# A nanobody against a heavy metal-responsive transcriptional regulator

The nanobody covers a mostly helical surface of this Actinomycetota regulator, where small hydrophobic patches lie among charged and polar side chains. All structures and outcomes here are computational predictions, and none comes from an assay.

Target: MLIGELADRVGVPSQTIRFYERRGLLPAPARTSNGYRSYDASAAARVRFIRAGQAAGLSLVQIRSILDLRDHGQEPCAHVAQLIEEQVADVRRRIAELTALQDELDRLRERSRRLEPGDCGDADICHILSVAGSPASA

Starting nanobody: QVQLQESGGGLVQAGGSLRLSCKASGITDPPRQTTWYRQAPGKERELVALIYSSGSTITVDSVKGRFTISRDNVQNTVYLEMNNLKPEDTAVYYCNAASSDGEDEYWGQGTQVTVSS

Predicted complex (target, then binder):
């Protein structure tokens, strides 16, 4: 099938398929006598796998490492499980970081509600950030 | 500009050992994934081992028990300890790293490993 039919079957634009080829997630396709890209059913399955991996939050480099293992006869399931564990750990770390940011912004907001004459306008750019937003605490 | 530099390759007799190093420079955060690939002449590049940011590792079956991947976060260096080397391990070994956000990819220039019988 040509790239347009593949794109329709897997529900992505043709440029997405070309992007996956440039990133090494799809092998170089066969060419017709006229030089058009020609794909088989295995290309459709591979694109669907790439999309599922992205939907699970895996990067294209991680998805390529899974495909590299499979292409060389290795069972990829242990690798996929480990990548999911890494993704869970990353999400937890980001939640902790965002929670810490939320706490700091709450402190800054409480401070801004207690502004007094002369708190702003000194040599400091803004007194709210000079005291509560110290780089060492942020 | 992140750069990866492999070292530690060379000529060794079968049954010998080598330690490959992949030193990363210009990074601000530890890589999310660092992978060793190898490519023998006339063959496709193949994944050998990888290490995640967590420190967990995967090693392919053909080198399991002989190769160990590890990381030194102080020196920003990933190692491949290669023991009981065989002639079929002869290849150019490349390291590959993904940025902490997973969007960028970096490759080293490769280091030659030659195992004589």
């Amino acid at each position: 099938m040509l790239i347009g039919e593949l794109a329709d079957r897997v529900g992505v634009p043709s440029q997405t398929i070309r992007f996956y080829e440039r990133r090494g997630l799809l092998p170089a396709p066969a060419r017709t006598s006229n030089g058009y890209r020609s794909y088989d059913a295995s290309a459709a399955a591979r694109v669907r796998f790439i999309r599922a991996g992205q939907a699970a939050g895996l990067s294209l480099v991680q998805i390529r490492s899974i495909l590299d293992l499979r292409d060389h006869g290795q069972e990829p399931c242990a690798h996929v499980a480990q990548l999911i564990e890494e993704q869970v750990a990353d999400v937890r770390r980001r939640i902790a970081e965002l929670t810490a940011l939320q706490d700091e912004l709450d402190r800054l907001r409480e401070r801004s509600r207690r502004l007094e004459p002369g708190d702003c306008g000194d040599a400091d750019i803004c007194h709210i950030l000079s005291v509560a937003g110290s780089p060492a605490s942020a | 500009q992140v750069q990866l530099q492999e070292s530690g390759g060379g000529l060794v007799q079968a049954g010998g050992s080598l330690r490959l190093s992949c030193k990363a420079s210009g990074i601000t955060d530890p890589p999310r994934q660092t992978t060793w690939y190898r490519q023998a002449p006339g063959k496709e590049r193949e994944l050998v081992a990888l290490i995640y940011s967590s420190g967990s590792t995967i090693t392919v079956d053909s080198v399991k028990g002989r190769f160990t991947i590890s990381r030194d976060n102080v020196q920003n260096t990933v190692y491949l300890e290669m023991n009981n080397l065989k002639p079929e391990d002869t290849a150019v070994y490349y390291c590959n790293a993904a940025s902490s956000d997973g969007e960028d990819e970096y490759w080293g220039q490769g280091t030659q490993v030659t195992v004589s019988s």

Numbering is sequential along each chain, not an antibody scheme. Every swap is made in the binder, on the running best, and judged against that design.

## 1. S54L and E105Y

Ser54 in CDR2 hydrogen-bonds to target Glu86, while Glu105 in CDR3 rests on target Val61 and forms a salt bridge with Arg64. What follows when both become larger and less polar?

Result: Predicted affinity is much lower, and no reliable pose emerges. Losing either polar contact could be responsible.

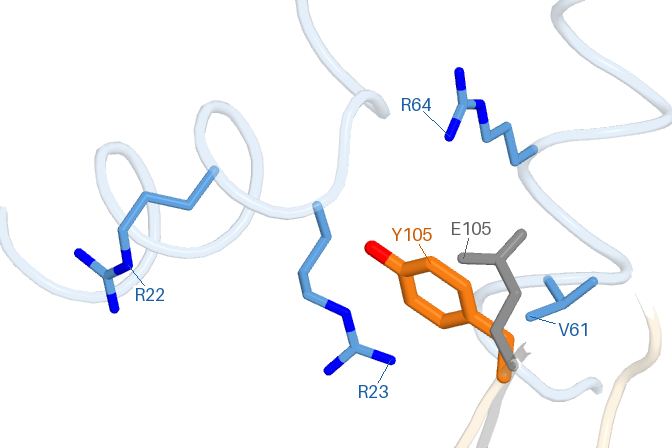
E105Y near target Arg22, Arg23, Val61 and Arg64, with the old side chain gray, the new one orange and target residues blue. These views use one predicted model apiece and draw its polar contacts as dashes; the discussion ignores those that don't recur across predictions.

## 2. Y52H

Tyr52 in CDR2 hydrogen-bonds to target His79 and lies against His79, Gln82, Leu83 and Glu86. How does a smaller ring fare?

Result: The swap is computed to be favorable and joins the running best. His52 keeps the hydrogen bond but leaves Leu83. Binder Ser54 gains a bond to target Gln82, and Ile58 replaces Leu47 against target Leu69. The compact ring may let CDR2 settle more closely.

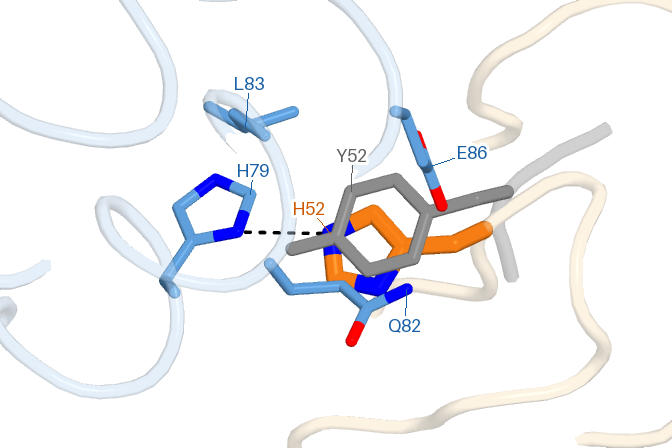
Y52H among target His79, Gln82, Leu83 and Glu86.

## 3. I58S and E105Q

Ile58 in CDR2 contacts target Leu69 and His79. Glu105, beside target Val61, now pairs with both Arg23 and Arg64. What do two neutral, polar replacements do?

Result: The pair is far inferior by the score, with no dependable pose. Hydrophobic packing and a negative charge disappear together, so their costs cannot be separated.

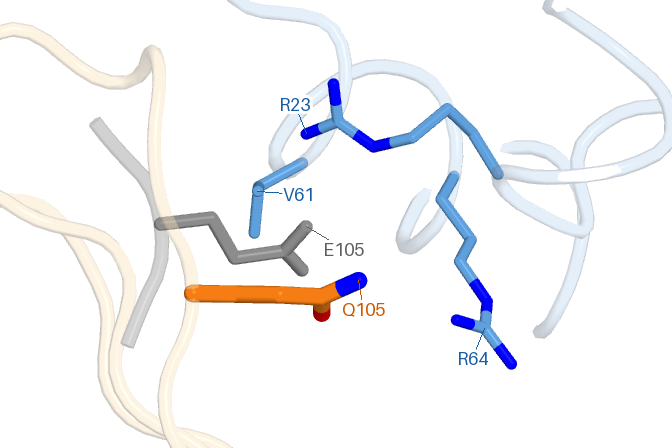
E105Q beside target Arg23, Val61 and Arg64.

## 4. R32N and A98I

Arg32 in CDR1 forms a salt bridge with target Asp90 and a hydrogen bond with Gln87, close to the like-charged Arg94. Ala98 in CDR3 touches target Val61. What if the first shrinks and the second grows?

Result: These swaps are predicted to weaken binding greatly, leaving the pose uncertain. Asparagine lacks arginine's reach and charge, and isoleucine's branch near the backbone may fit poorly.

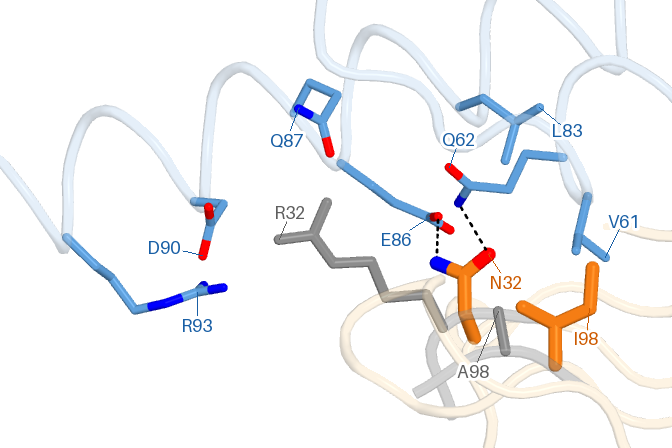
R32N and A98I with target Val61, Gln62, Gln87 and Asp90.

## 5. R32Y

How does tyrosine compare with Arg32 as the partner of target Gln87 and Asp90?

Result: Predicted affinity is far lower. Tyr32 lies instead against target Gln62, Leu83 and Glu86, hydrogen-bonding to the last. These contacts apparently cannot replace those of a long, positive side chain.

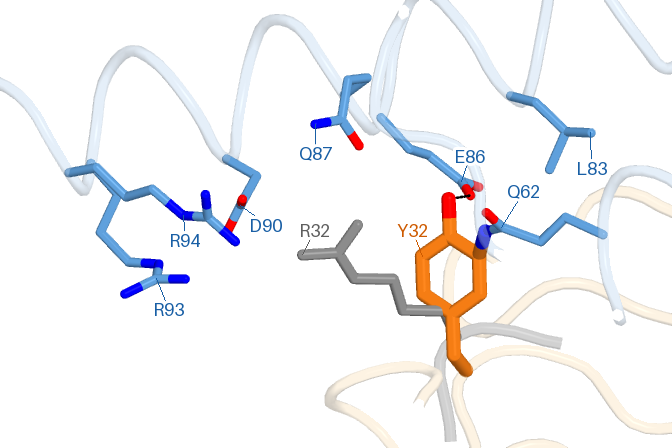
R32Y amid target Gln62, Leu83, Glu86, Gln87 and Asp90.

## 6. R32K and H52Y

Arg32 reaches target Gln87 and Asp90, and His52 meets target His79, Gln82 and Glu86. What happens with lysine at 32 and tyrosine back at 52?

Result: The score is about level, and the running best stays. Lys32 only grazes target Gln62 and Gln87, while Tyr52 regains Leu83. Binder Glu46 and Ser54 lose hydrogen bonds to target His72 and Gln82. The contacts do not explain the tie, though it suggests positive charge at 32 matters more than the exact salt bridge.

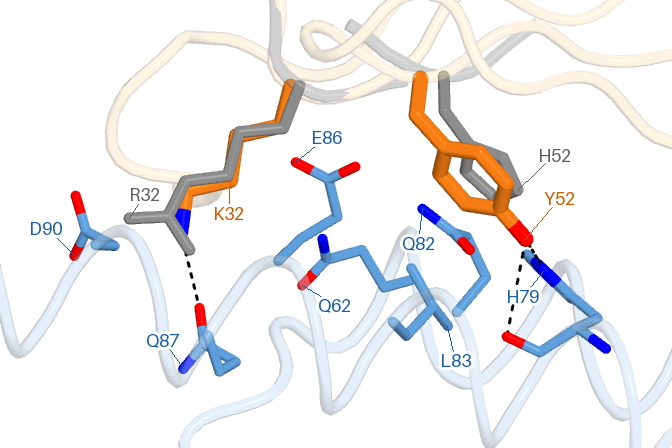
R32K and H52Y with target Gln62, His79, Leu83, Gln87 and Asp90.

## 7. L50F and G102S

Leu50 in CDR2 sits against target His79, and Gly102 in CDR3 brushes target Ser59. What does enlarging both do?

Result: The pair is computed to be highly unfavorable and yields no trustworthy pose. Phenylalanine may crowd His79, or serine may alter the loop.

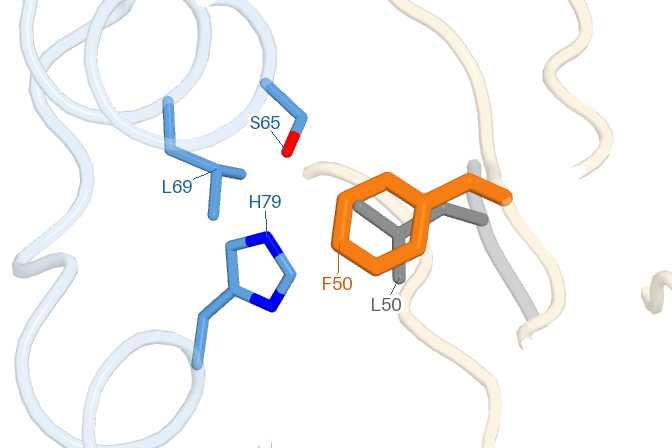
L50F near target Ser65, Leu69 and His79.

## 8. A98L

Ala98 offers target Val61 only a methyl group. How does leucine compare?

Result: The swap is predicted to strengthen binding and is carried forward. Leu98 covers both Val61 and Gln62, probably burying more hydrophobic surface. Binder His52 gains contact with target Leu83 and a bond to Glu86, while Glu105 loses its bridge to target Arg23.

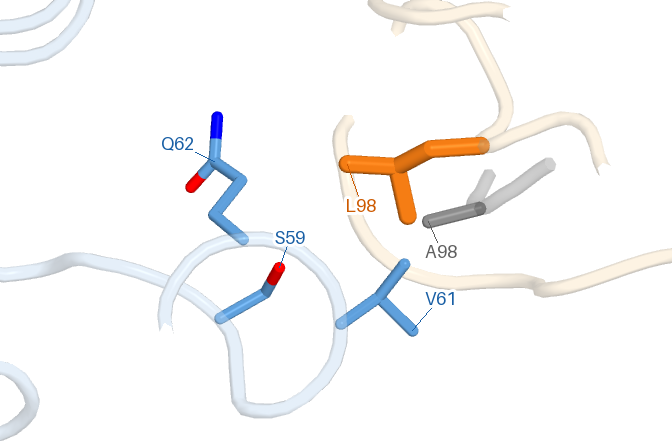
A98L beside target Ser59, Val61 and Gln62.

## 9. S53T

Ser53 in CDR2 makes only glancing contact with target Glu86. What does an added methyl group do?

Result: Predicted affinity is essentially unchanged, and serine stays. Thr53 is just as marginal a contact.

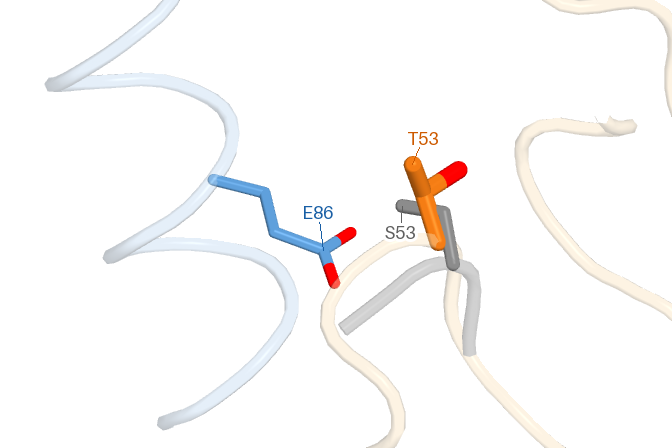
S53T next to target Glu86.

## 10. S53A and S56N

Ser53 skims target Glu86, and Ser56, also in CDR2, leans on target Gln82. What comes of removing one hydroxyl and trading the other for an amide?

Result: The pair is computed to be roughly neutral and is not kept. Ala53 has no lasting contact, while Asn56 adds a hydrogen bond to Gln82. Such a bond may merely replace one to water.

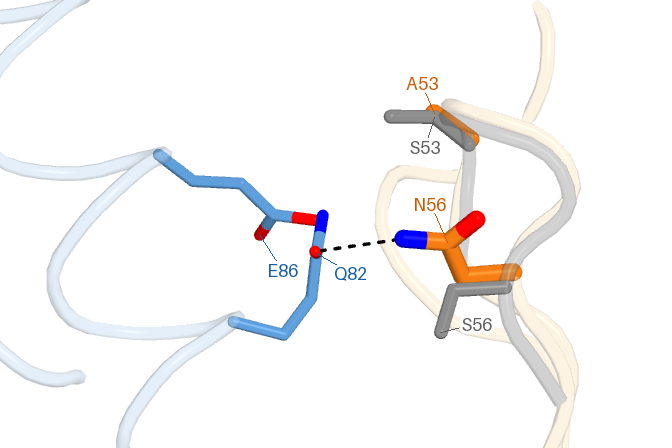
S53A and S56N with target Gln82 and Glu86.

## 11. S56K and E105D

Ser56 touches target Gln82, while Glu105 meets target Val61 and Arg64. How do an added positive charge and a shorter acid fare?

Result: The variant is inferior by the score. Lys56 still touches Gln82, and Asp105 keeps both partners and adds target Arg23. Binder Leu47 loses contact with target Leu69, but the contacts give no clear explanation.

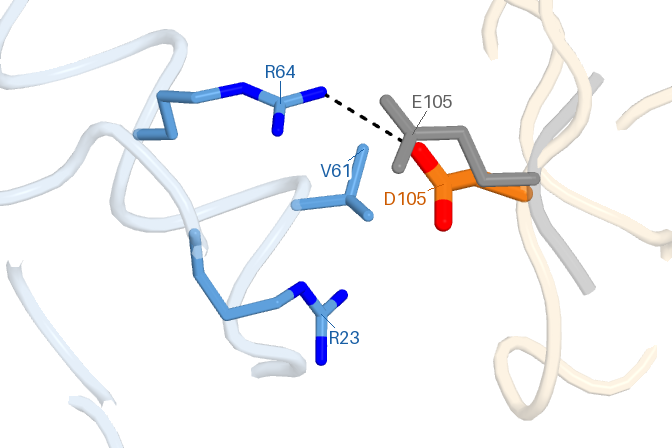
E105D beside target Arg23, Val61 and Arg64.

## 12. L98R

Leu98 lies on target Val61 and Gln62. What does a long, charged side chain do here?

Result: Predicted affinity is drastically lower, and the binder finds no convincing pose. Arginine would probably bury its charge against Val61, near the positive target Arg64.

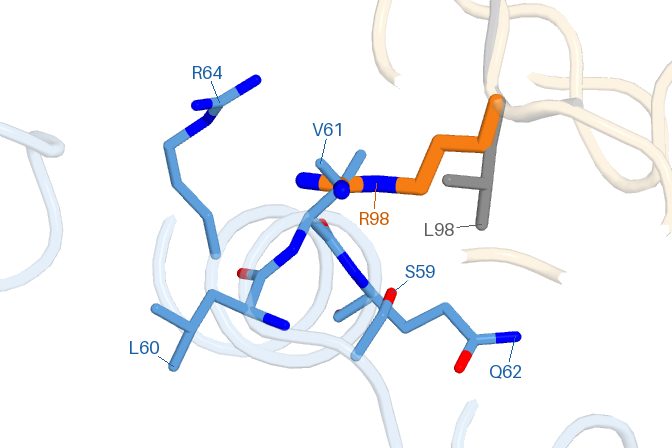
L98R overlaid on the earlier design's pose, with target Val61, Gln62 and Arg64.

## 13. Q33M and G102K

Gln33 in CDR1 hydrogen-bonds to target Ser65, and Gly102 hardly reaches target Ser59. What do methionine and lysine bring?

Result: The pair is superior by the score and enters the running best. Met33 spreads over target Val61, Gln62 and Ser65, plausibly extending the packing of binder Leu98. Lys102 hydrogen-bonds to target Gln87 and the backbone of Gly57. Either swap, or both, could supply the gain.

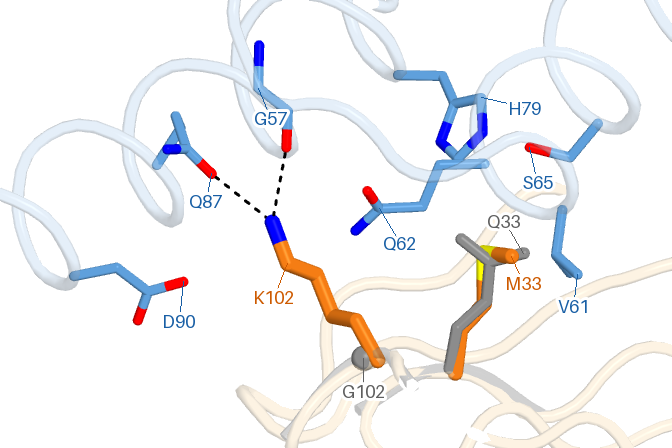
Q33M and G102K with target Gly57, Val61, Gln62, Ser65 and Gln87.

## 14. R32Y

Arg32 still pairs with target Asp90, now near the like-charged Arg93. How does tyrosine fare in this new setting?

Result: The swap is again computed to be unfavorable, though less severely. Tyr32 packs against target Gln62, Leu83 and Glu86, bonding to both polar residues. Binder His52 and Lys102 lose their bonds to target Glu86 and Gly57, so the ring may disturb its neighbors as well as remove a charge.

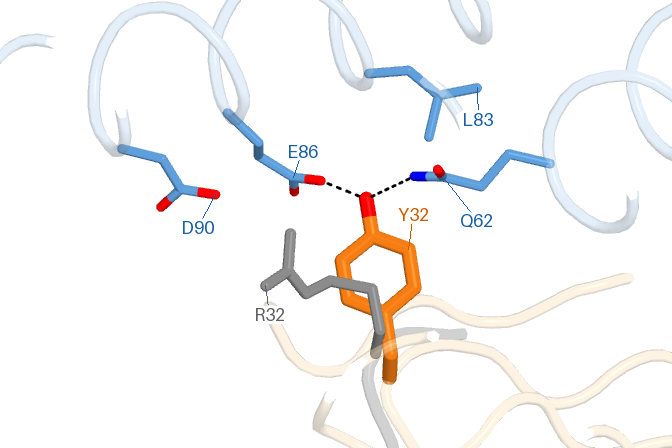
R32Y among target Gln62, Leu83, Glu86 and Asp90.

## 15. S56N

Ser56 rests against target Gln82. What does asparagine do on its own?

Result: The score barely moves, so serine remains. Asn56 again bonds to Gln82, a contact that seems worth little.

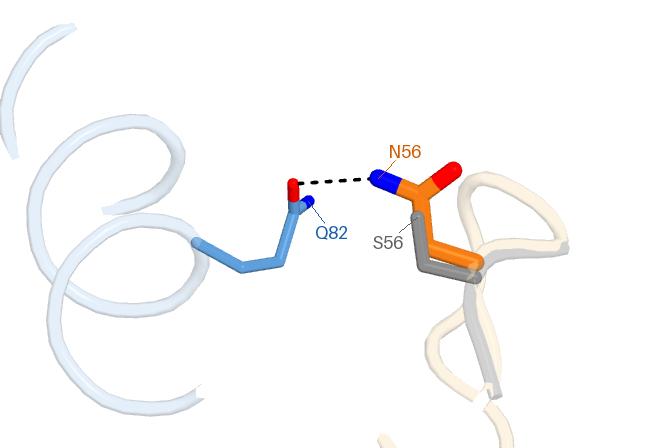
S56N beside target Gln82.

## 16. S54V

Ser54 now hydrogen-bonds to target Gln82. What happens without its hydroxyl?

Result: Predicted affinity holds steady, and the swap is not adopted. Val54 scarcely contacts Gln82, suggesting that this bond is dispensable.

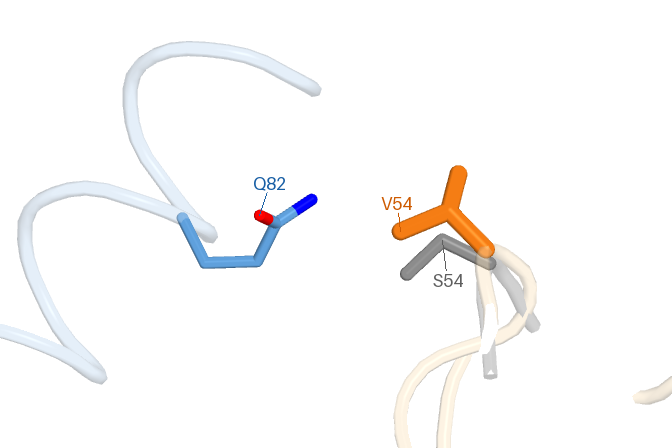
S54V next to target Gln82.

## 17. M33L and K102F

Met33 covers target Val61, Gln62 and Ser65, while Lys102 bonds to target Gly57 and Gln87. How do a branched chain and an aromatic ring compare?

Result: The swaps are predicted to weaken binding sharply. Leu33 contacts target His79 instead, and Phe102 lies on target Ser59 and Gln87 without hydrogen bonds. Lost packing, lost bonds or both may be the cause.

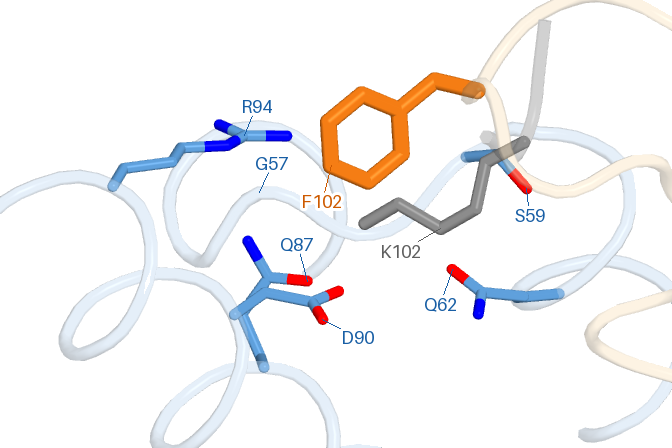
K102F near target Gly57, Ser59 and Gln87.

## The overall best

The best design comes from trial 13 and carries Q33M, Y52H, A98L and G102K. It is far superior to the start by the score, and its interface is predicted with moderate confidence.

Final nanobody: QVQLQESGGGLVQAGGSLRLSCKASGITDPPRMTTWYRQAPGKERELVALIHSSGSTITVDSVKGRFTISRDNVQNTVYLEMNNLKPEDTAVYYCNALSSDKEDEYWGQGTQVTVSS

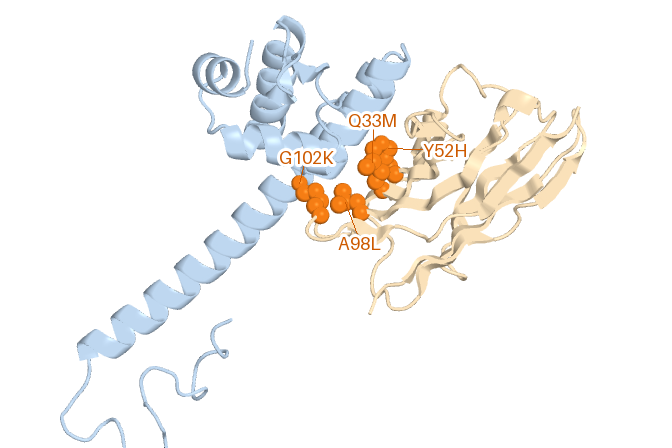
The final complex, with the target pale blue, the binder pale orange and side chains that differ from the start as orange spheres.

## What this target wants

The predictions favor hydrophobic cover over target Val61 and Gln62, with leucine at binder position 98. They also favor Met33 together with Lys102, whose amine reaches target Gly57 and Gln87. Histidine at 52 suits target His79 and Glu86, although its edge over tyrosine may depend on context.

The favored charges are positive at binder 32, facing target Asp90, and probably glutamate at 105, facing target Arg23 and Arg64. Glu105, Leu50 and Ile58 look worth keeping, but each was changed only alongside another residue. Framework residues Tyr37, Glu46, Leu47 and Asp61, never varied, contact the target from Ser65 to Gln74.

Binder positions 53, 54 and 56 tolerate the small replacements tried, with no computed gain. The clearest things to avoid, by these predictions, are arginine at 98 and tyrosine at 32.